Student: The target is small ribosomal subunit protein bS6.

Target sequence: MHAMAFYELTYIIRPDVPTTQVEVVAGKVADLVKKHKGKVVKTEQWGLRTLSYPIKKHRKGYYTMSGLSLSGQEAINDIEYQLKLADDVIRFMTIKVDDISKEPSAMLKAKNRMDDAEAGASA

Starting minibinder sequence: GLKILEKDKNAAVISYDEAKEVDHKKLADELEKHGIKALFSPEGDQLLIKGNMDPEKLAKEFEKLVKKVKKEQQ

Predicted structure:
Amino acid sequence: MHAMAFYELTYIIRPDVPTTQVEVVAGKVADLVKKHKGKVVKTEQWGLRTLSYPIKKHRKGYYTMSGLSLSGQEAINDIEYQLKLADDVIRFMTIKVDDISKEPSAMLKAKNRMDDAEAGASA
Amino acid sequence: GLKILEKDKNAAVISYDEAKEVDHKKLADELEKHGIKALFSPEGDQLLIKGNMDPEKLAKEFEKLVKKVKKEQQ
């Protein structure tokens, strides 16, 4: 009998890909989760952001956070392995959590302040 | 001041405005030397941190390393 565990997966995609590639990578993550009979509880796409420091010589990247429900360590290990091999992903981190809130994450709330400012400038 | 926003056994999401005051590459390198993986929010004031210690100790070690980096860059 296995119990489900929850993870927050945050990953950063290099900036020089089309925005449609962000969705492709999210789809690949969803496919991996489905392969392991888990569930993607939520996905937050934070958009193209300036990085706090250069990563693989990139100064910007597309942030995505996915809340995952997985039945075992092998699932998250496979996901991390595939992300490590993905050329488009310049950084990722998983954190095991007690639950996945449907409310926007704390980091997304900070992003929303930044997005509001950028959107206002666009308008 | 450092605030823990989310926590688990060996990980935390934190807010720490003082982290914006230090070179983030130097901080990331210093954290790695101490077995702490970090992923910075775009503004650099929130982080996901992961280490081999409980979240309260992890946050304290993080704060200590920020202060160390800040002192070294002065």
């Amino acid at each position: 009998m296995h119990a489900m565990a929850f993870y927050e997966l945050t990953y950063i995609i290099r900036p020089d890909v089309p925005t449609t590639q962000v969705e492709v990578v999210a789809g690949k993550v969803a496919d991996l989760v489905k392969k392991h009979k888990g569930k993607v509880v939520k996905t937050e796409q934070w958009g193209l952001r300036t990085l706090s420091y250069p990563i693989k010589k990139h100064r910007k990247g597309y942030y995505t956070m996915s809340g995952l429900s997985l039945s075992g360590q092998e699932a998250i290990n496979d996901i991390e392995y595939q992300l490590k091999l993905a050329d488009d992903v310049i950084r990722f981190m998983t954190i095991k959590v007690d639950d996945i809130s449907k409310e926007p994450s704390a980091m997304l709330k900070a992003k929303n302040r930044m997005d509001d400012a950028e959107a206002g400038a666009s308008a | 001041g450092l605030k823990i926003l989310e926590k688990d056994k060996n990980a935390a999401v934190i807010s720490y405005d003082e982290a914006k005051e230090v070179d983030h590459k130097k901080l990331a390198d210093e954290l790695e030397k101490h077995g702490i993986k970090a992923l910075f929010s775009p503004e650099g004031d929130q982080l996901l941190i992961k280490g081999n210690m409980d979240p309260e100790k992890l946050a304290k070690e993080f704060e200590k390393l920020v202060k160390k980096v800040k002192k070294e860059q002065q």

All structures and binding effects here are predicted by computation rather than measured.

What does the binder mutant K37R+F40Y do?

Tutor: It is predicted to weaken binding. In the starting design, binder K37 grazes target M93, while F40 rests against target S52 and Y53 and makes a backbone hydrogen bond to Y63. The mutant has no reliable pose, so neither mutation can be singled out.

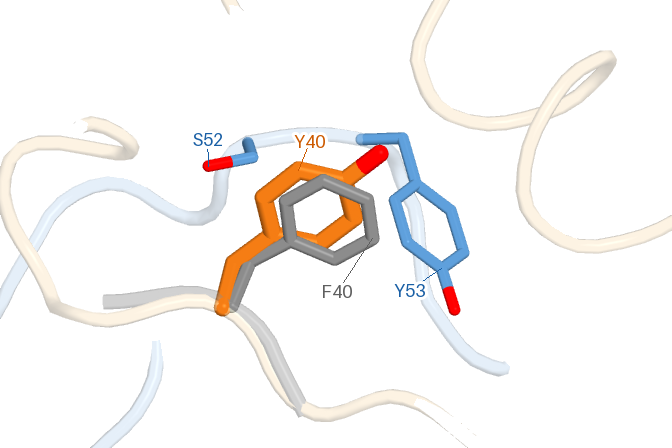
F40Y near target S52 and Y53, with the old side chain gray, the new one orange and target residues blue. In every panel, a dashed line is a polar contact in that particular model; only those that persist from model to model count as bonds in the text.

Student: What about E43V+G44K?

Tutor: Computed binding goes down sharply. Both original loop residues only brush target S52, with E43 also near target A110 and M114, and the mutant cannot be placed confidently. Glycine allows backbone shapes that other residues resist, so the loop may depend on it.

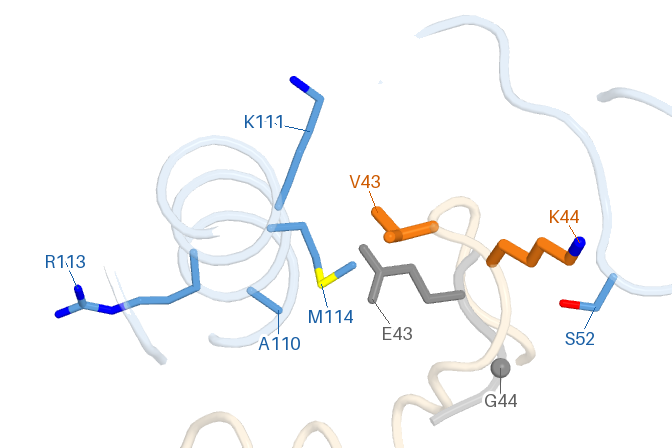
E43V+G44K beside target S52, A110 and M114.

Student: And A11S+E43N?

Tutor: It comes out behind the starting design in the prediction. Binder A11, on the second strand, sits against target I95, and a polar serine may suit that greasy neighbor less well. Position 43 also loses its charge, however, and the pose is too uncertain to show what either new residue does.

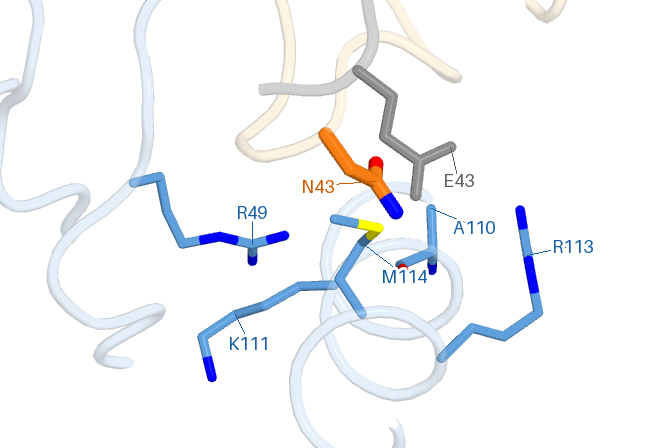
E43N laid onto the earlier design's pose, near target R49, A110 and M114.

Student: How does L39G+P42E fare?

Tutor: It is strongly disfavored by the calculation. Binder L39, on the third strand, nestles among target T10, R91, F92 and M93, and P42 in the following loop meets target R49 and Y63. No dependable pose emerges for the mutant, but it plausibly sacrifices both leucine's hydrophobic packing and proline's rigidity.

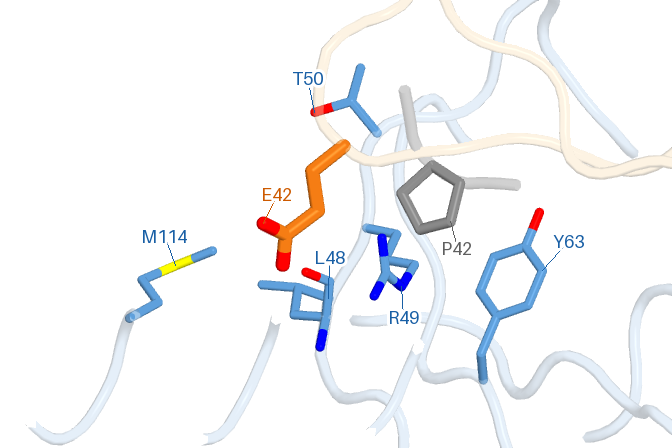
P42E beside target R49, T50 and Y63.

Student: What happens with E6K+S41N?

Tutor: This pair is predicted to strengthen binding and becomes the running best. On the binder's first strand, E6 lies near the similarly negative target E8, and lysine turns that repulsion into a salt bridge. In the loop, S41 makes a backbone hydrogen bond to target S52, whereas N41 bonds to the backbone of target M107; both touch that methionine. Binder P42 also gains contact with target W46. Either mutation, or both, could be responsible.

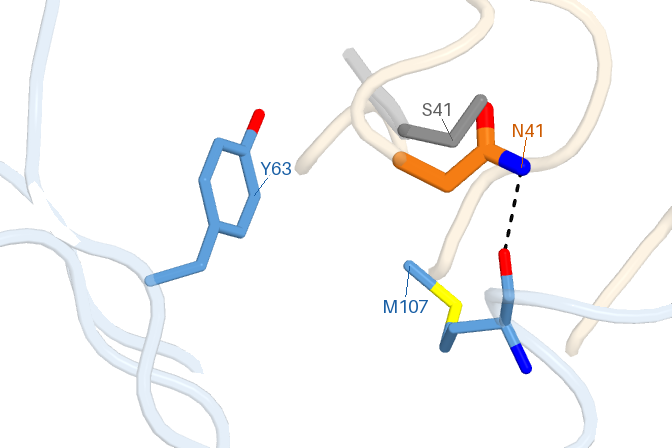
S41N with target Y63 and M107.

Student: On that background, what does A38V+F40S do?

Tutor: It is expected to reduce affinity. Both third-strand positions keep their backbone hydrogen bonds, V38 adds contact with target Y53, and S40 hydrogen-bonds to target S52. Yet binder K50 loses its hydrogen bonds to target T94. That loss, or the missing aromatic ring, may outweigh the gains.

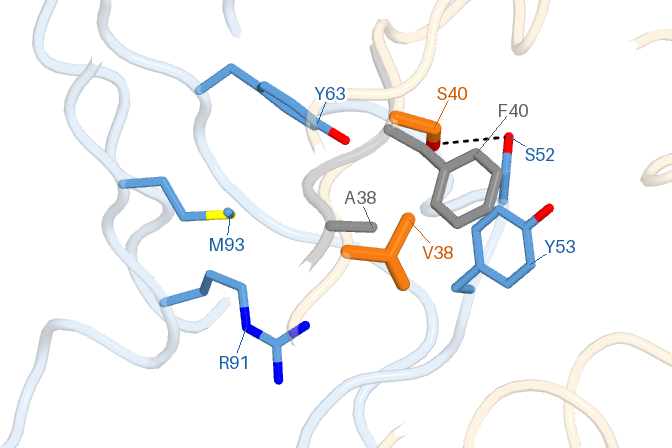
A38V+F40S among target S52, Y53, Y63 and R91.

Student: And L47W by itself?

Tutor: Computed binding goes down. Binder L47, on the fourth strand, hardly reaches target M107, and tryptophan finds no lasting contact. The pose shifts, separating binder A11 from target I95 and binder F40 from target Y53, and breaking the N41 hydrogen bond to target M107. The bulky ring probably disturbs how the binder presents its sheet.

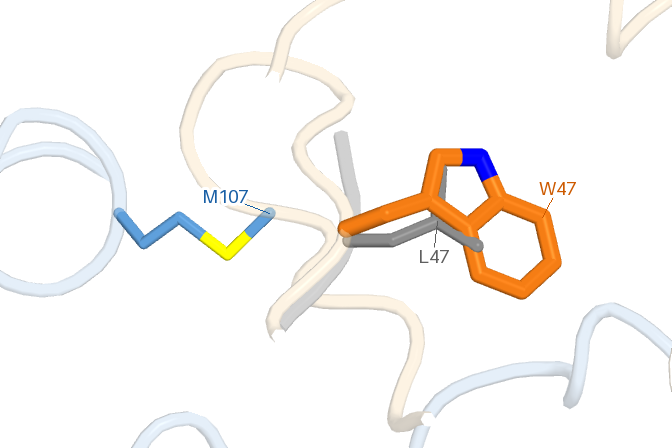
L47W near target M107.

Student: What does A38S give?

Tutor: It is favored by the calculation and joins the running best. Alanine and serine make the same backbone hydrogen bond to target R91, so the contacts do not explain the gain.

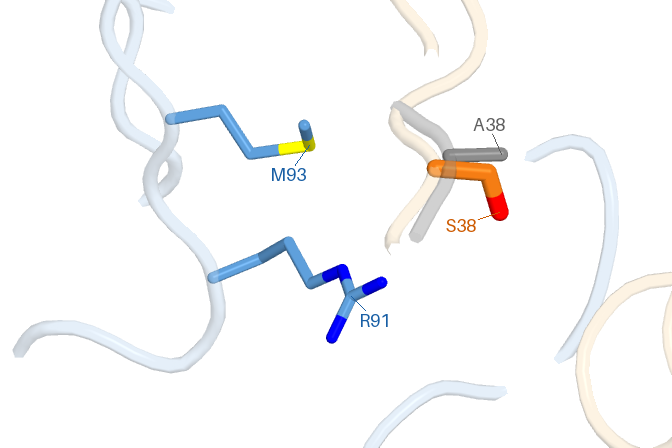
A38S beside target R91 and M93.

Student: How about A12T+I49F?

Tutor: It is predicted to weaken binding greatly. Binder A12 and I49, on the second and fourth strands, only skim target I95 and M93 respectively, and neither replacement holds a contact. Binder D8 also comes away from target I95 and K96 and lies near the like-charged target D98. Larger side chains here may distort the binder's own packing.

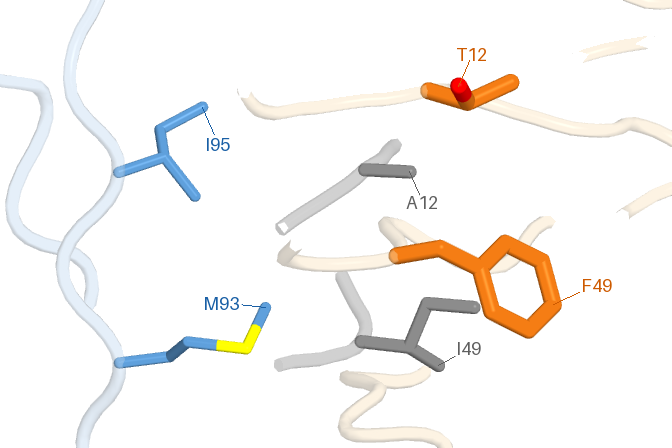
A12T+I49F near target M93 and I95.

Student: What is the result for L39D?

Tutor: It falls far behind in the prediction. Of the leucine's target partners, T10, R91, F92 and M93, aspartate keeps only M93. It hydrogen-bonds to target Y63, but with the binder in a different pose. Burying a charge means stripping away its water, so this site appears to need a hydrophobic side chain.

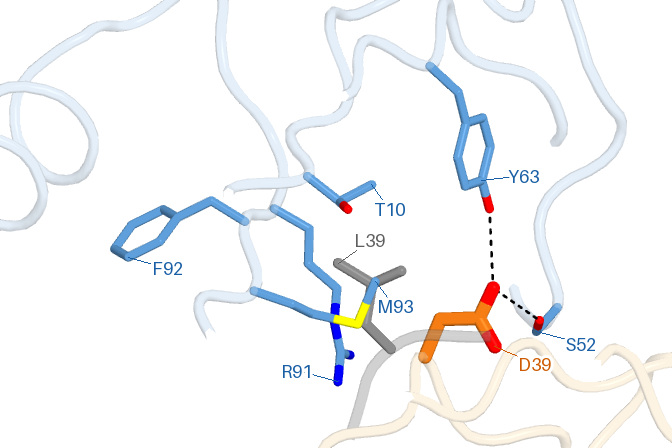
L39D among target T10, Y63, R91, F92 and M93.

Student: And A28P+E43Q?

Tutor: The pair is expected to reduce affinity substantially. In the running best, binder E43 forms a salt bridge with target R49 and leans on target A110; neutral glutamine loses the bridge and only grazes A110. Position 28 still touches target Y53, but binder K25 no longer does. Proline may bend this second helix, though its effect cannot be separated from the lost charge.

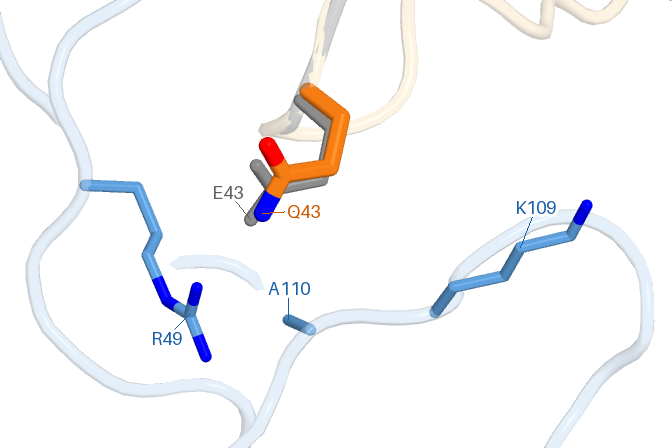
E43Q with target R49, K109 and A110.

Student: What comes of D8E+A12S?

Tutor: The calculation disfavors it. Binder D8 lies against target I95 and K96. The longer glutamate moves to target V97 and bonds to the backbone of target D98, bringing two negative charges together. Binder S12 has no stable contact, and a salt bridge from binder K50 to target E80 disappears. Any of these changes might contribute.

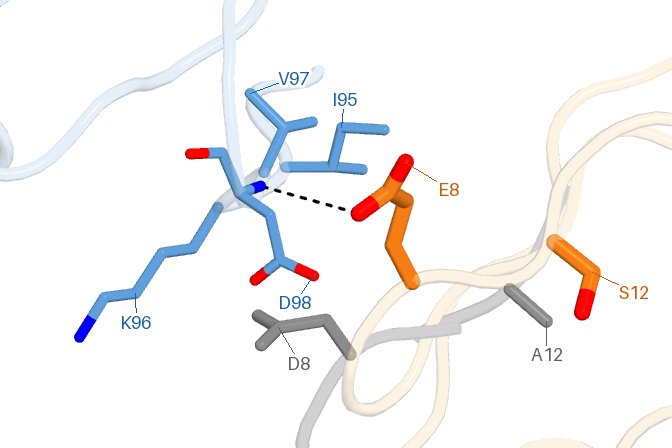
D8E+A12S along target I95, K96, V97 and D98.

Student: What about D8S?

Tutor: Computed binding goes up, and the mutation is carried forward. Serine stays against target I95 and replaces simple contact with target K96 by a hydrogen bond to its backbone. A small, neutral hydroxyl probably suits this stretch better than an acid, given the nearby target D98.

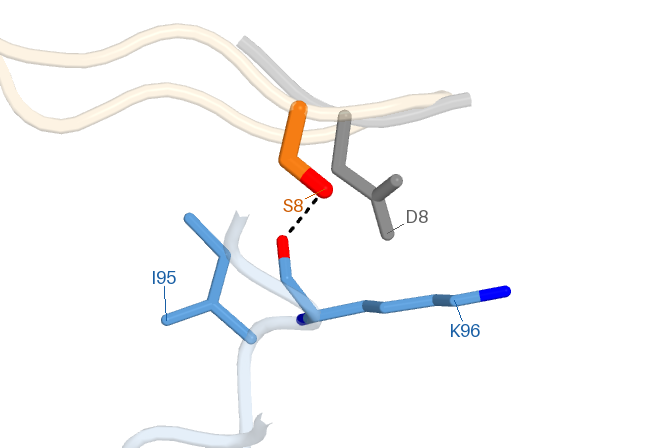
D8S beside target I95 and K96.

Student: How does K6S compare?

Tutor: It comes out behind in the prediction. The salt bridge to target E8 vanishes, serine makes no steady contact in its place, and binder S8 slips off target I95. This single change suggests that the lysine contributes in its own right.

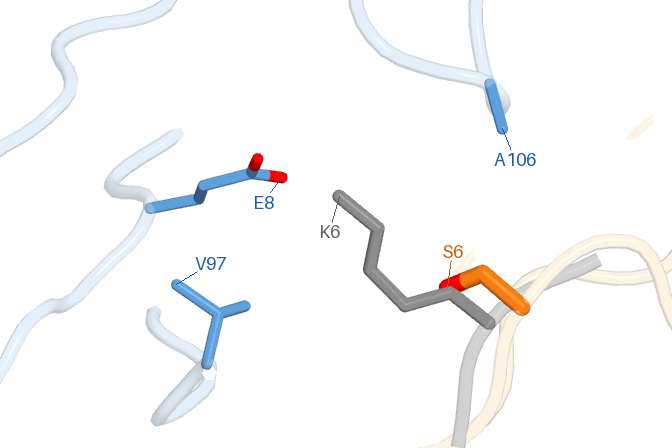
K6S near target E8, V97 and A106.

Student: And N41I?

Tutor: Predicted binding is about the same, so N41 stays. Isoleucine gives up the hydrogen bond to the backbone of target M107 but packs against both M107 and target W46, while binder P42 trades W46 for M107. Hydrophobic contact may roughly repay the lost bond.

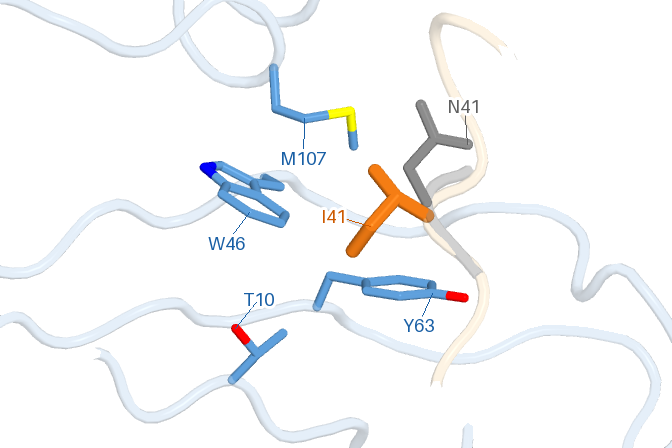
N41I with target W46, Y63 and M107.

Student: What does P42V do?

Tutor: Computed binding drops steeply. The proline fits against target W46, R49 and Y63; valine keeps the latter two and touches target M107 instead of W46. Binder N41 also loses its hydrogen bond to M107. Since valine is hydrophobic too, proline's ring shape and its restraint on the loop are probably what matter.

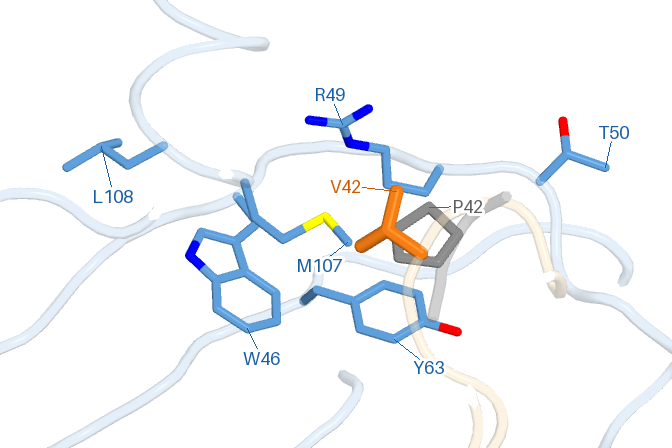
P42V among target W46, R49, Y63 and M107.

Student: What happens with H24S+Q46T?

Tutor: It is expected to enhance affinity and becomes the running best. On the second helix, serine touches target S52 and Y53 as histidine does. On the fourth strand, Q46 only brushes the target, whereas T46 rests on target M107 and hydrogen-bonds to target K109. Neighboring binder D45 also gains a salt bridge with K109. The new contacts cluster around position 46, but neither mutation appears alone, so the credit belongs to the pair.

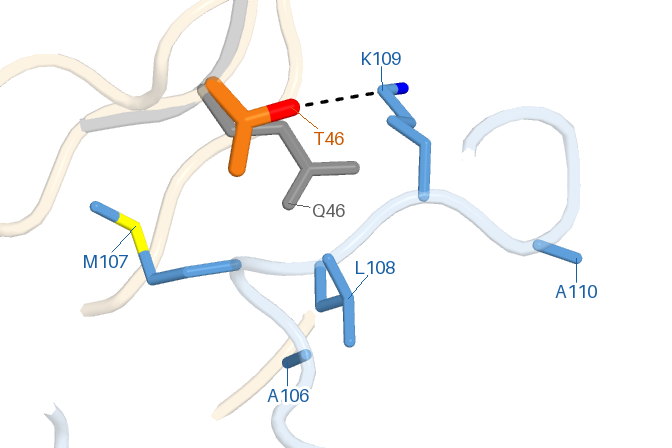
Q46T beside target A106, M107 and K109.

Student: And A28S+F40Y?

Tutor: It is heavily disfavored by the calculation. Binder S28 still meets target Y53. Y40 keeps the contact with target S52 and the backbone bond to target Y63, but leaves Y53. The pose shifts, and binder L5 and V13 lose target A106 and M107. Added hydroxyls may fit poorly around Y53; both mutants containing F40Y fall behind, although each carries another mutation.

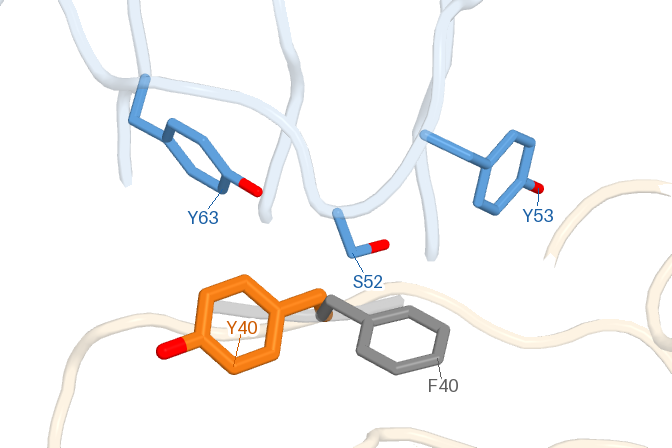
F40Y with target S52, Y53 and Y63.

Student: Which design is best overall?

Tutor: The one carrying E6K+D8S+H24S+A38S+S41N+Q46T. It comes out far ahead of the start in the prediction, with a confidently modelled interface.

Final sequence: GLKILKKSKNAAVISYDEAKEVDSKKLADELEKHGIKSLFNPEGDTLLIKGNMDPEKLAKEFEKLVKKVKKEQQ

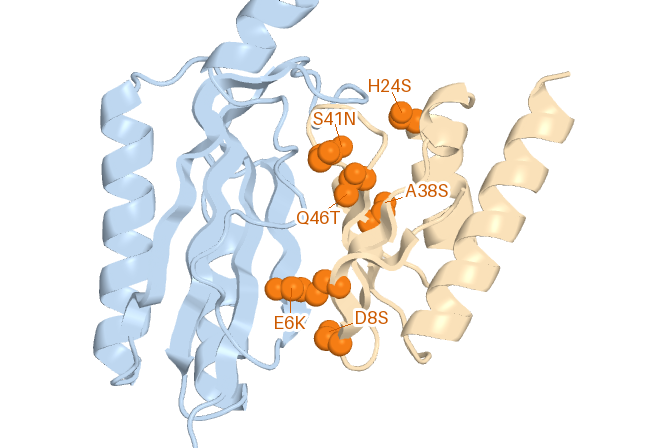
The whole final complex, with the target pale blue, the binder pale orange and side chains that differ from the start as orange spheres.

Student: So what does this target want from a binder?

Tutor: The predictions favor a central strand held by backbone hydrogen bonds from binder positions 38 and 40 to target R91 and Y63, with serine preferred over alanine at 38. Hydrophobic L39 fills the site formed by target T10, R91, F92 and M93. Binder F40 and helix residues S24, K25 and A28 gather around target Y53, while P42 fits against target W46, R49 and Y63. Binder A11, V13 and L48 cover target I95 and M107 between them, and position 41 accepts asparagine or isoleucine.

Around that center, the calculation favors matched charges and short polar side chains: lysine at 6 opposite target E8, serine at 8 for the backbone of target K96, and T46 with D45 beside target K109.

It disfavors an acid at 39, replacing the proline at 42, removing the positive charge at 6 and adding tryptophan's bulk at 47. Paired mutations also argue, less directly, against replacing F40, E43 or G44, enlarging positions 12 and 49, or putting proline in the second helix. Even residues that scarcely meet the target deserve care, since they may hold the contacting ones in place.